# Designing a minibinder for beta-hydroxyacyl-ACP dehydratase

The target is beta-hydroxyacyl-ACP dehydratase from *Galdieria yellowstonensis*.

Target sequence: MSGQGGVVRAFPSLWRKHILVNRPWLLKSQDQLWIDYEQSSCHLVKEIEPTCSCFQGHFPNNPIFPGVLLLELQFQTAAIYALHISEQQQQQQQLFYLDVPTLKTCRFRQLVKPLDKLDIVGKALDSKTNSESLNHPQTRWNFQATISRHSKIVAESSFVVTIVPQDSLPRTQENRARTL

Starting binder: SEEERRERRELIREAVRLLREIRRRNRELYEFAELILRTARIIDRTYPDKDRARKVLEGVRDYFREIARRLREPVPPPSSPGESMYYLFVKLD

Backbone model:
């Protein structure tokens, strides 16, 4: 059982219910996903489909996957780890949402093109739970994330993800979190 | 400054309006466009370099203008991207 007890294969759709403002576009059922408890990480494997609509107008005869979507892949992969840990720490079924991430660093090293097979890894560096509310703790997670292709880094970032119990927000703040 | 904040708000309002048009015409493209805008809003709100963050928003607005135009009247694509759309893909660091 070496290593297998620390790694869980899963389906991205299991965490869609927690993303209240955006749909988990990048976390399709065919994407491969693993959670590694020993590394405190989530690993998503995604192949860039040549038929992806994001290539329309982007660019003529030179399809390039948008860099902001590479950043979103990193956010959503990291968020899955944070959401999963938050679910396991609650004894009752609780809905969470992602507060707006805080981006610290971001670098795009290589262009991503159709048919590229990407390894996206979000690694939790630490987390802190704010217990100002007796019943509704919020957890801030510091992440380092990377996207690799054939073992070479194509993008990287660091950011904070905050996981908030859905029932701990006033309705006006919840509505703002859901708007673009 | 107040002018910079107003310009940012106007960029976002236009992007949201264009996104609604894209939604009506192509659902799959809308889903990508929504994520692009959502991520650009994170950059706008939190990235320390405000000038680069604003250029990302300008790139989003210009990209949405182009894809909305193409959905209405398909014409030959431009020969190269504008500088603002380049920030959408390459220059954030």
């Amino acid at each position: 059982m070496s290593g297998q007890g620390g790694v869980v294969r899963a389906f991205p759709s299991l965490w869609r219910k927690h993303i209240l403002v955006n749909r988990p576009w990048l976390l399709k059922s065919q994407d491969q996903l693993w959670i590694d408890y020993e590394q405190s990480s989530c690993h998503l494997v995604k192949e860039i489909e040549p038929t992806c609509s994001c290539f329309q107008g982007h660019f003529p005869n030179n399809p390039i996957f948008p860099g902001v979507l590479l950043l979103e892949l990193q956010f959503q992969t990291a968020a899955i780890y944070a959401l999963h840990i938050s679910e396991q720490q609650q004894q009752q079924q609780q809905l969470f949402y992602l507060d707006v991430p805080t981006l610290k660093t971001c670098r795009f090293r290589q262009l991503v093109k159709p048919l590229d097979k990407l390894d996206i890894v979000g690694k939790a560096l630490d987390s802190k739970t704010n217990s100002e509310s007796l019943n509704h703790p919020q957890t801030r997670w510091n992440f380092q994330a990377t996207i690799s292709r054939h073992s070479k880094i194509v993008a990287e970032s660091s950011f904070v993800v905050t996981i908030v119990p859905q029932d701990s927000l006033p309705r006006t703040q919840e509505n703002r979190a859901r708007t673009l | 400054s107040e002018e910079e904040r107003r310009e940012r708000r106007e960029l976002i309002r236009e992007a949201v309006r264009l996104l609604r048009e894209i939604r009506r015409r192509n659902r799959e493209l809308y889903e990508f466009a929504e994520l692009i805008l959502r991520t650009a809003r994170i950059i706008d709100r939190t990235y320390p370099d405000k000038d680069r963050a604003r250029k990302v928003l300008e790139g989003v607005r210009d990209y949405f203008r182009e894809i909305a135009r193409r959905l209405r009247e398909p014409v030959p694509p431009p020969s190269s991207p504008g500088e603002s759309m380049y920030y959408l893909f390459v220059k954030l660091d």

All structures and binding effects here are computational estimates, not measurements.

## 1. Position 39

Mutating binder threonine 39 to valine, in helix 2, is predicted to strengthen binding, and this mutant becomes the baseline. Threonine hydrogen-bonds to target Glu72 and lies against Val68 and Leu71. Valine, similar in shape but nonpolar, touches all three. This largely hydrophobic patch may suit a methyl group better than a hydroxyl.

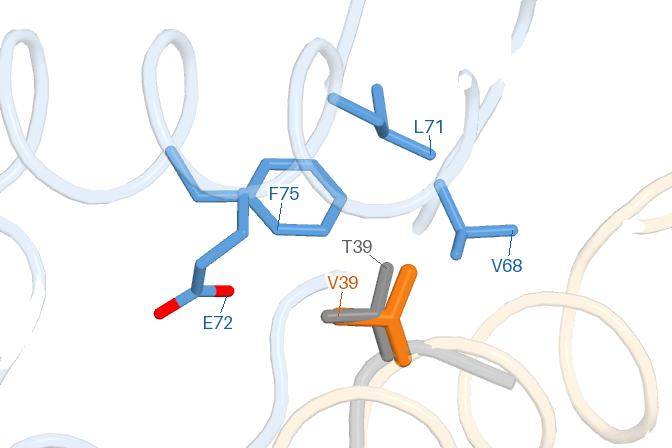
Threonine 39 (gray) to valine (orange), with target Val68, Leu71, Glu72 and Phe75 in blue. The close-ups each come from a single predicted structure, whose polar contacts are dashed; the description keeps to bonds found in a majority of the models.

## 2. Position 42

With isoleucine 42 changed to phenylalanine, predicted affinity falls sharply. The ring keeps isoleucine's contacts with target Phe75 and Pro101 and adds Val100, but binder Val39 loses target Leu71. The extra bulk may disturb the seating of helix 2.

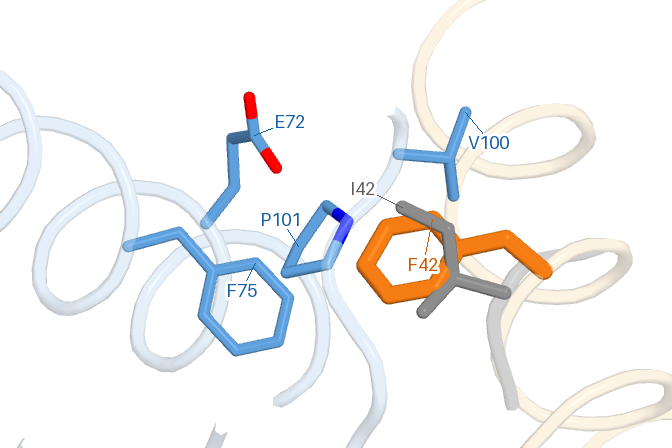
Isoleucine 42 to phenylalanine, near target Phe75, Val100 and Pro101.

## 3. Positions 19, 42 and 45

Combining leucine 19 to isoleucine, isoleucine 42 to serine and arginine 45 to glutamine gives a large predicted loss. Position 19, in helix 1, has no stable target contact, and position 45 only brushes target Val100, before and after. Serine gives up target Phe75 and scarcely reaches Pro101. Lost hydrophobic packing is a plausible cause, though the mutations are not separated.

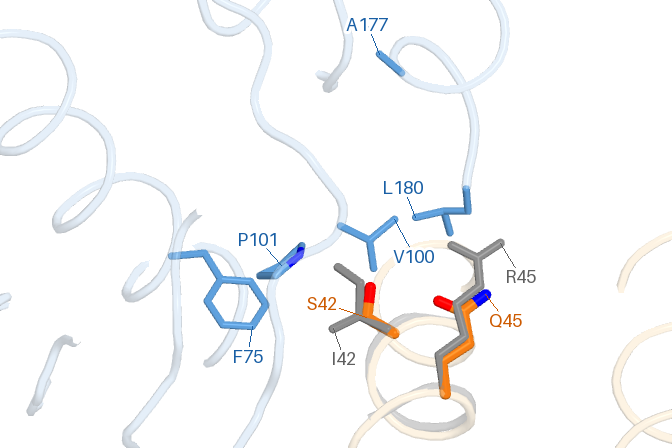
Isoleucine 42 to serine and arginine 45 to glutamine, near target Phe75, Val100 and Pro101.

## 4. Position 31

Changing glutamate 31 to alanine leaves predicted affinity about the same, so the baseline stands. Neither side chain makes lasting contact with the target from this spot on helix 2.

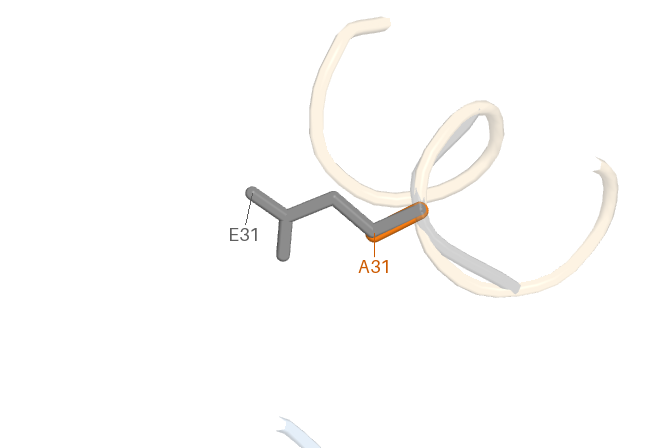
Glutamate 31 to alanine, with no target residue close enough to draw.

## 5. Position 32

The mutation of phenylalanine 32 to histidine is essentially neutral in the calculation and is not kept. Phenylalanine reaches from helix 2 to target Leu26, Cys52, Ser53, Cys54 and Leu69. Histidine touches Cys52 and hydrogen-bonds to Ser53, which loses its bond to binder Glu28. The broad packing of phenylalanine appears replaceable.

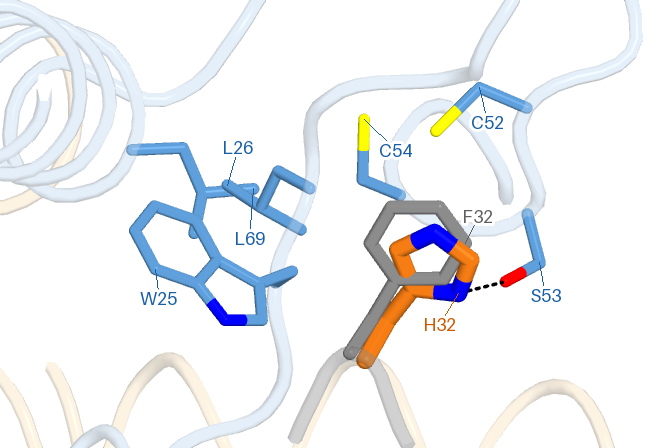
Phenylalanine 32 to histidine, among target Leu26, Cys52, Ser53, Cys54 and Leu69.

## 6. Position 32

Changing phenylalanine 32 to threonine is expected to enhance affinity, making this the new baseline. Like histidine, threonine takes over the hydrogen bond to target Ser53, and both mutants gain a backbone bond between binder Leu88 and target Gly67. Those bonds alone therefore cannot explain the advantage. Threonine is smaller and stays against target Cys54, which may make a better fit.

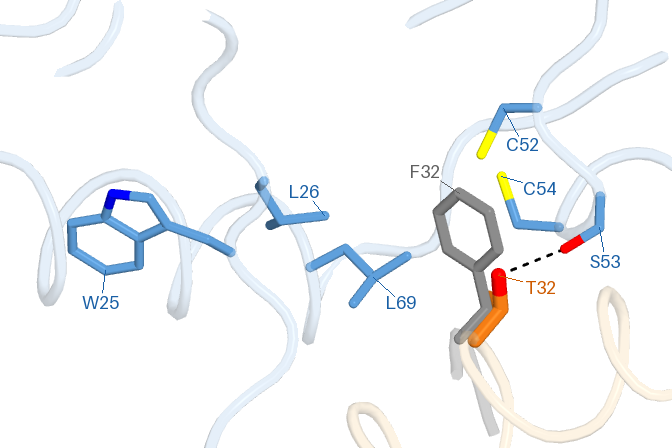
Phenylalanine 32 to threonine, near target Cys52, Ser53 and Cys54.

## 7. Position 92

Shortening leucine 92 to alanine has little predicted effect and is not adopted. This loop residue only grazes target Cys106 and Phe108, and alanine still grazes Phe108. Binder Asp93 loses a salt bridge to target Arg107, suggesting that the binder's tail contributes little.

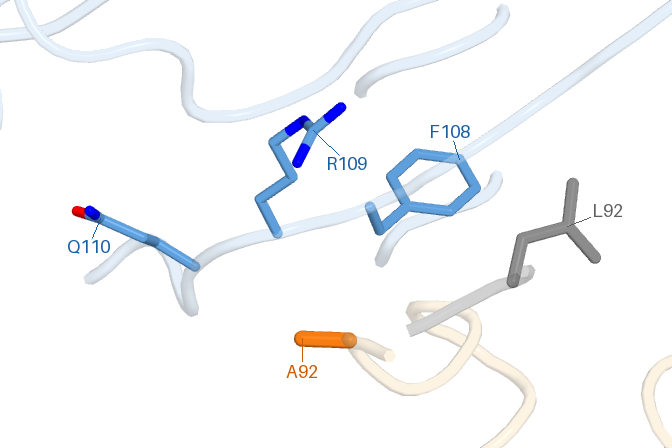
Leucine 92 to alanine near target Phe108, Arg109 and Gln110, with the old binder overlaid on the new pose.

## 8. Positions 35, 56 and 89

Together, leucine 35 to lysine, valine 56 to threonine and phenylalanine 89 to isoleucine are strongly disfavored by the calculation, which finds no reliable binding pose. In the baseline, binder Leu35 rests on target Leu26, Leu69 and Glu72, while binder Val56, in helix 3, skims target Val68. Binder Phe89, on the strand, meets target His58, Phe59, Ile64 and Pro66. A charge among the leucines could be costly, but no single mutation can be blamed.

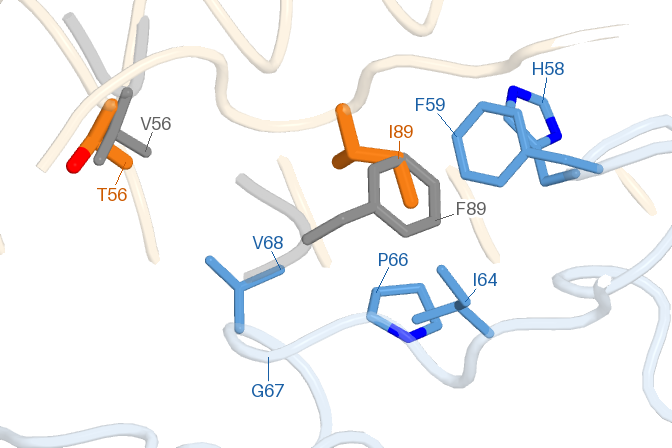
Phenylalanine 89 to isoleucine and valine 56 to threonine, overlaid on the earlier pose near target His58, Phe59, Ile64, Pro66 and Val68.

## 9. Position 47

Predicted affinity holds steady when tyrosine 47 becomes phenylalanine, and the baseline is unchanged. Both rings extend from the loop after helix 2 to target Leu103, Lys104 and Thr105, so the hydroxyl seems dispensable.

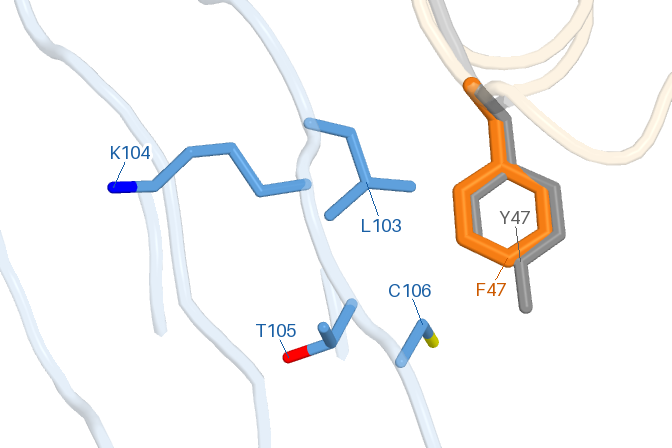
Tyrosine 47 to phenylalanine, beside target Leu103, Lys104 and Thr105.

## 10. Position 70

Mutating arginine 70 to glutamate, in helix 3, brings no clear predicted gain or loss, and arginine stays. Its contact with target Gly57 disappears in the mutant. Neither that contact nor the positive charge seems important.

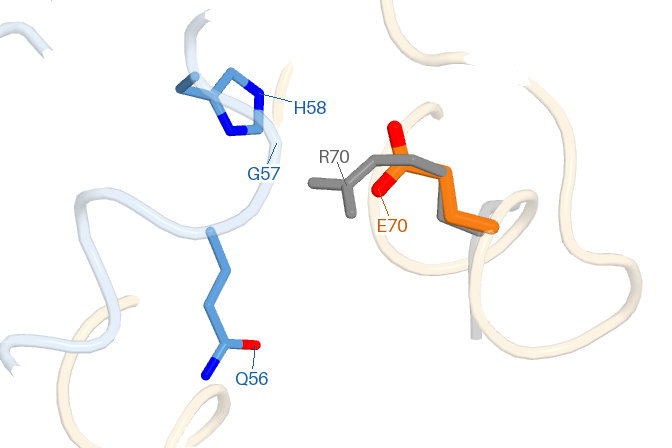
Arginine 70 to glutamate, near target Gln56, Gly57 and His58.

## 11. Positions 34, 47 and 89

The combination of glutamate 34 to aspartate, tyrosine 47 to phenylalanine and phenylalanine 89 to glutamate is favored by the calculation, and all three enter the baseline. Position 34 has no persistent target contact in either form. Position 47 keeps its partners, and that mutation was neutral alone. Binder Glu89 gives up phenylalanine's packing on target His58, Phe59, Ile64 and Pro66 and only brushes Phe108. These contacts do not explain the gain, but they suggest that a ring at 89 is unnecessary.

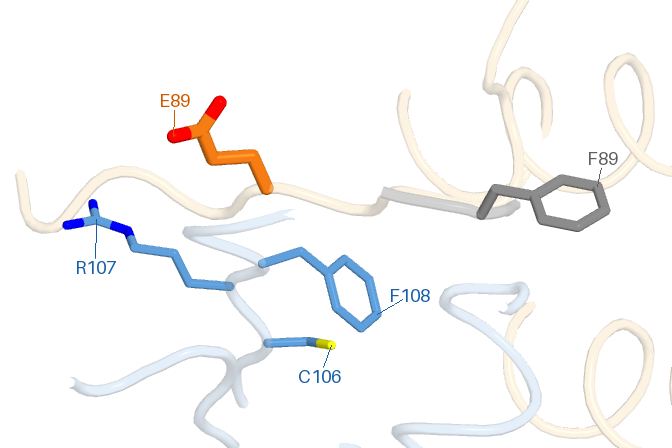
Phenylalanine 89 to glutamate near target Cys106, Arg107 and Phe108, with the old binder overlaid on the new pose.

## 12. Position 28

Changing glutamate 28 to asparagine is predicted to weaken binding greatly, and the mutant cannot be placed on the target with confidence. Glutamate lies against target Ser53, a modest contact that does not explain so large an effect. Asparagine is shorter, uncharged and less suited to helices, so it might unsettle this end of helix 2.

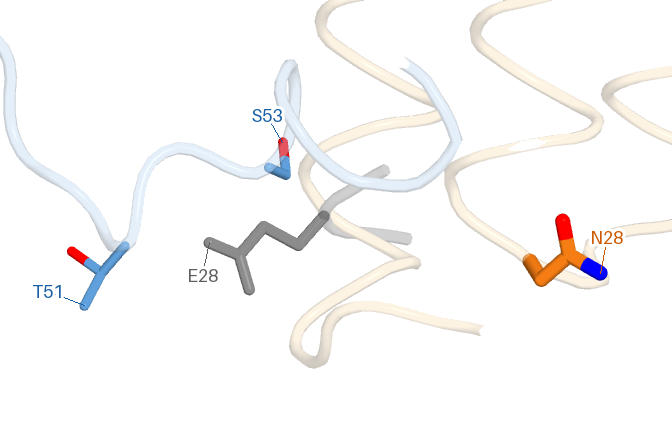
Glutamate 28 to asparagine, overlaid on the earlier pose near target Thr51 and Ser53.

## 13. Position 81

Predicted affinity falls when proline 81 becomes phenylalanine. Proline touches target Phe59 from a loop, whereas phenylalanine finds no stable partner. Contacts also shift along helix 2: binder Ile42 loses target Arg23 and Pro101, while binder Val39 gains target Leu71. The bulky ring may alter how the whole binder sits.

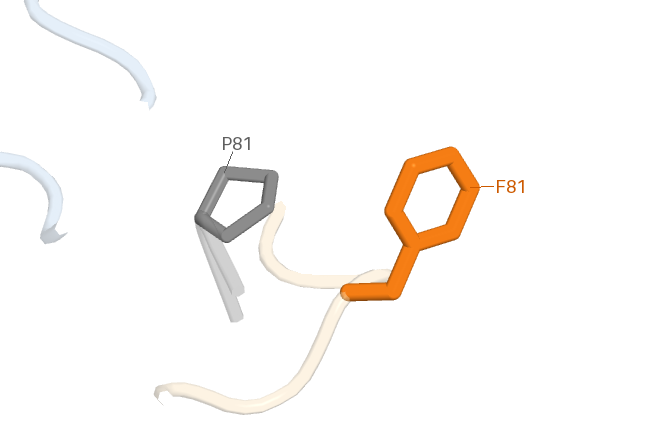
Proline 81 to phenylalanine, with the old binder overlaid on the new pose and no target residue close enough to draw.

## 14. Positions 38, 81 and 86

Arginine 38 to asparagine, proline 81 to serine and tyrosine 86 to phenylalanine are together about neutral in the calculation and are not carried forward. Asparagine preserves arginine's hydrogen bond to the backbone of target Asn22. Loop position 86 trades a faint contact with target His58 for one with Phe59. Serine also lacks proline's contact with target Phe59, so losing that contact probably does not by itself explain the preceding mutant.

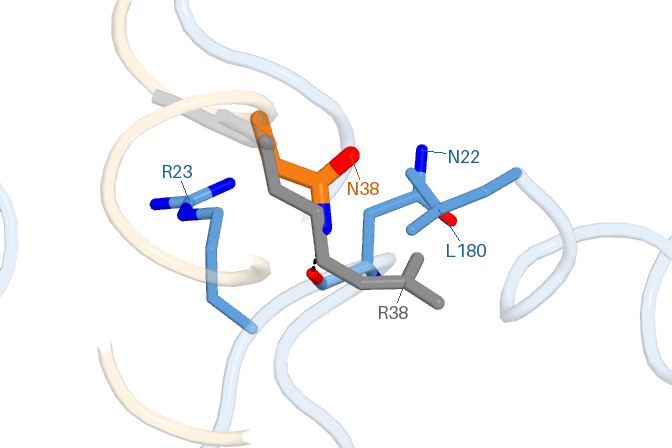
Arginine 38 to asparagine, near target Asn22, Arg23 and Leu180.

## 15. Position 36

Mutating isoleucine 36 to methionine is expected to reduce affinity severely, and no dependable pose emerges. Isoleucine sits in the middle of helix 2 against target Val68 and Leu69. Methionine is also hydrophobic, but longer and unbranched, which suggests that shape matters here.

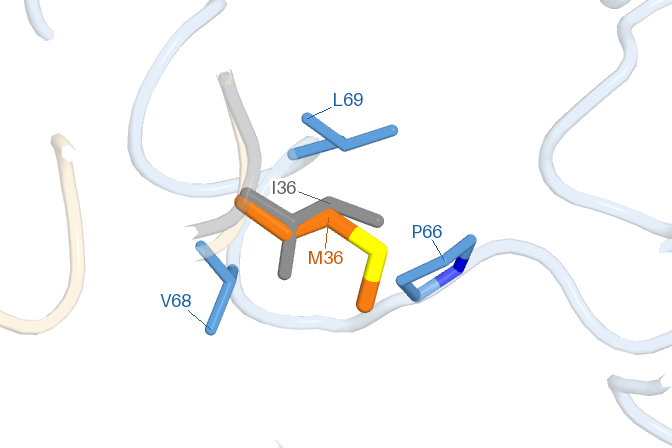
Isoleucine 36 to methionine, overlaid on the earlier pose near target Pro66, Val68 and Leu69.

## What the target wants

The best design is mutant 11, with a confidently modelled interface and a large predicted gain over the start. It carries Thr32, Asp34, Val39, Phe47 and Glu89.

Final binder: SEEERRERRELIREAVRLLREIRRRNRELYETADLILRVARIIDRTFPDKDRARKVLEGVRDYFREIARRLREPVPPPSSPGESMYYLEVKLD

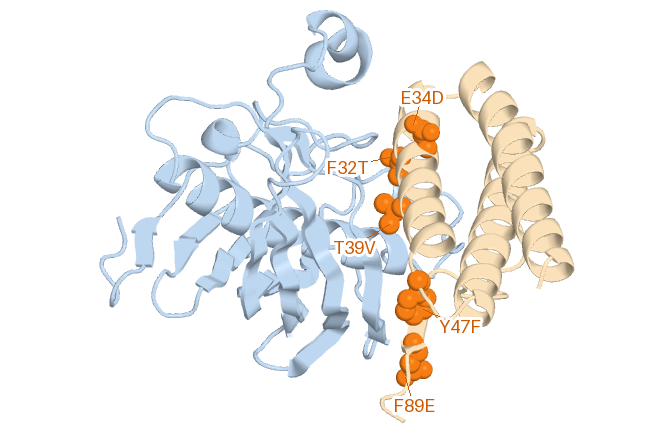
The final complex, with the target pale blue, the binder pale orange and the mutated side chains as orange spheres.

The predictions favor an interface carried by binder helix 2, with branched aliphatic side chains at its center: Ile36 on target Val68 and Leu69, Val39 on target Val68 and Glu72, and Ile42 on target Phe75 and Pro101. At one end they favor binder Glu28 and a small, polar Thr32 beside target Ser53. At the other, either tyrosine or phenylalanine at 47 suits target Leu103 to Thr105. Binder Leu35, Ile43, Thr46 and Tyr63 also contact the target, but none is tested alone.

Binder positions 31, 70 and 92 tolerate the mutations tried. The predictions argue against asparagine at 28, methionine at 36 and phenylalanine at 42 or 81. Lysine at 35 and serine at 42 also warrant caution, though each appears only alongside other mutations.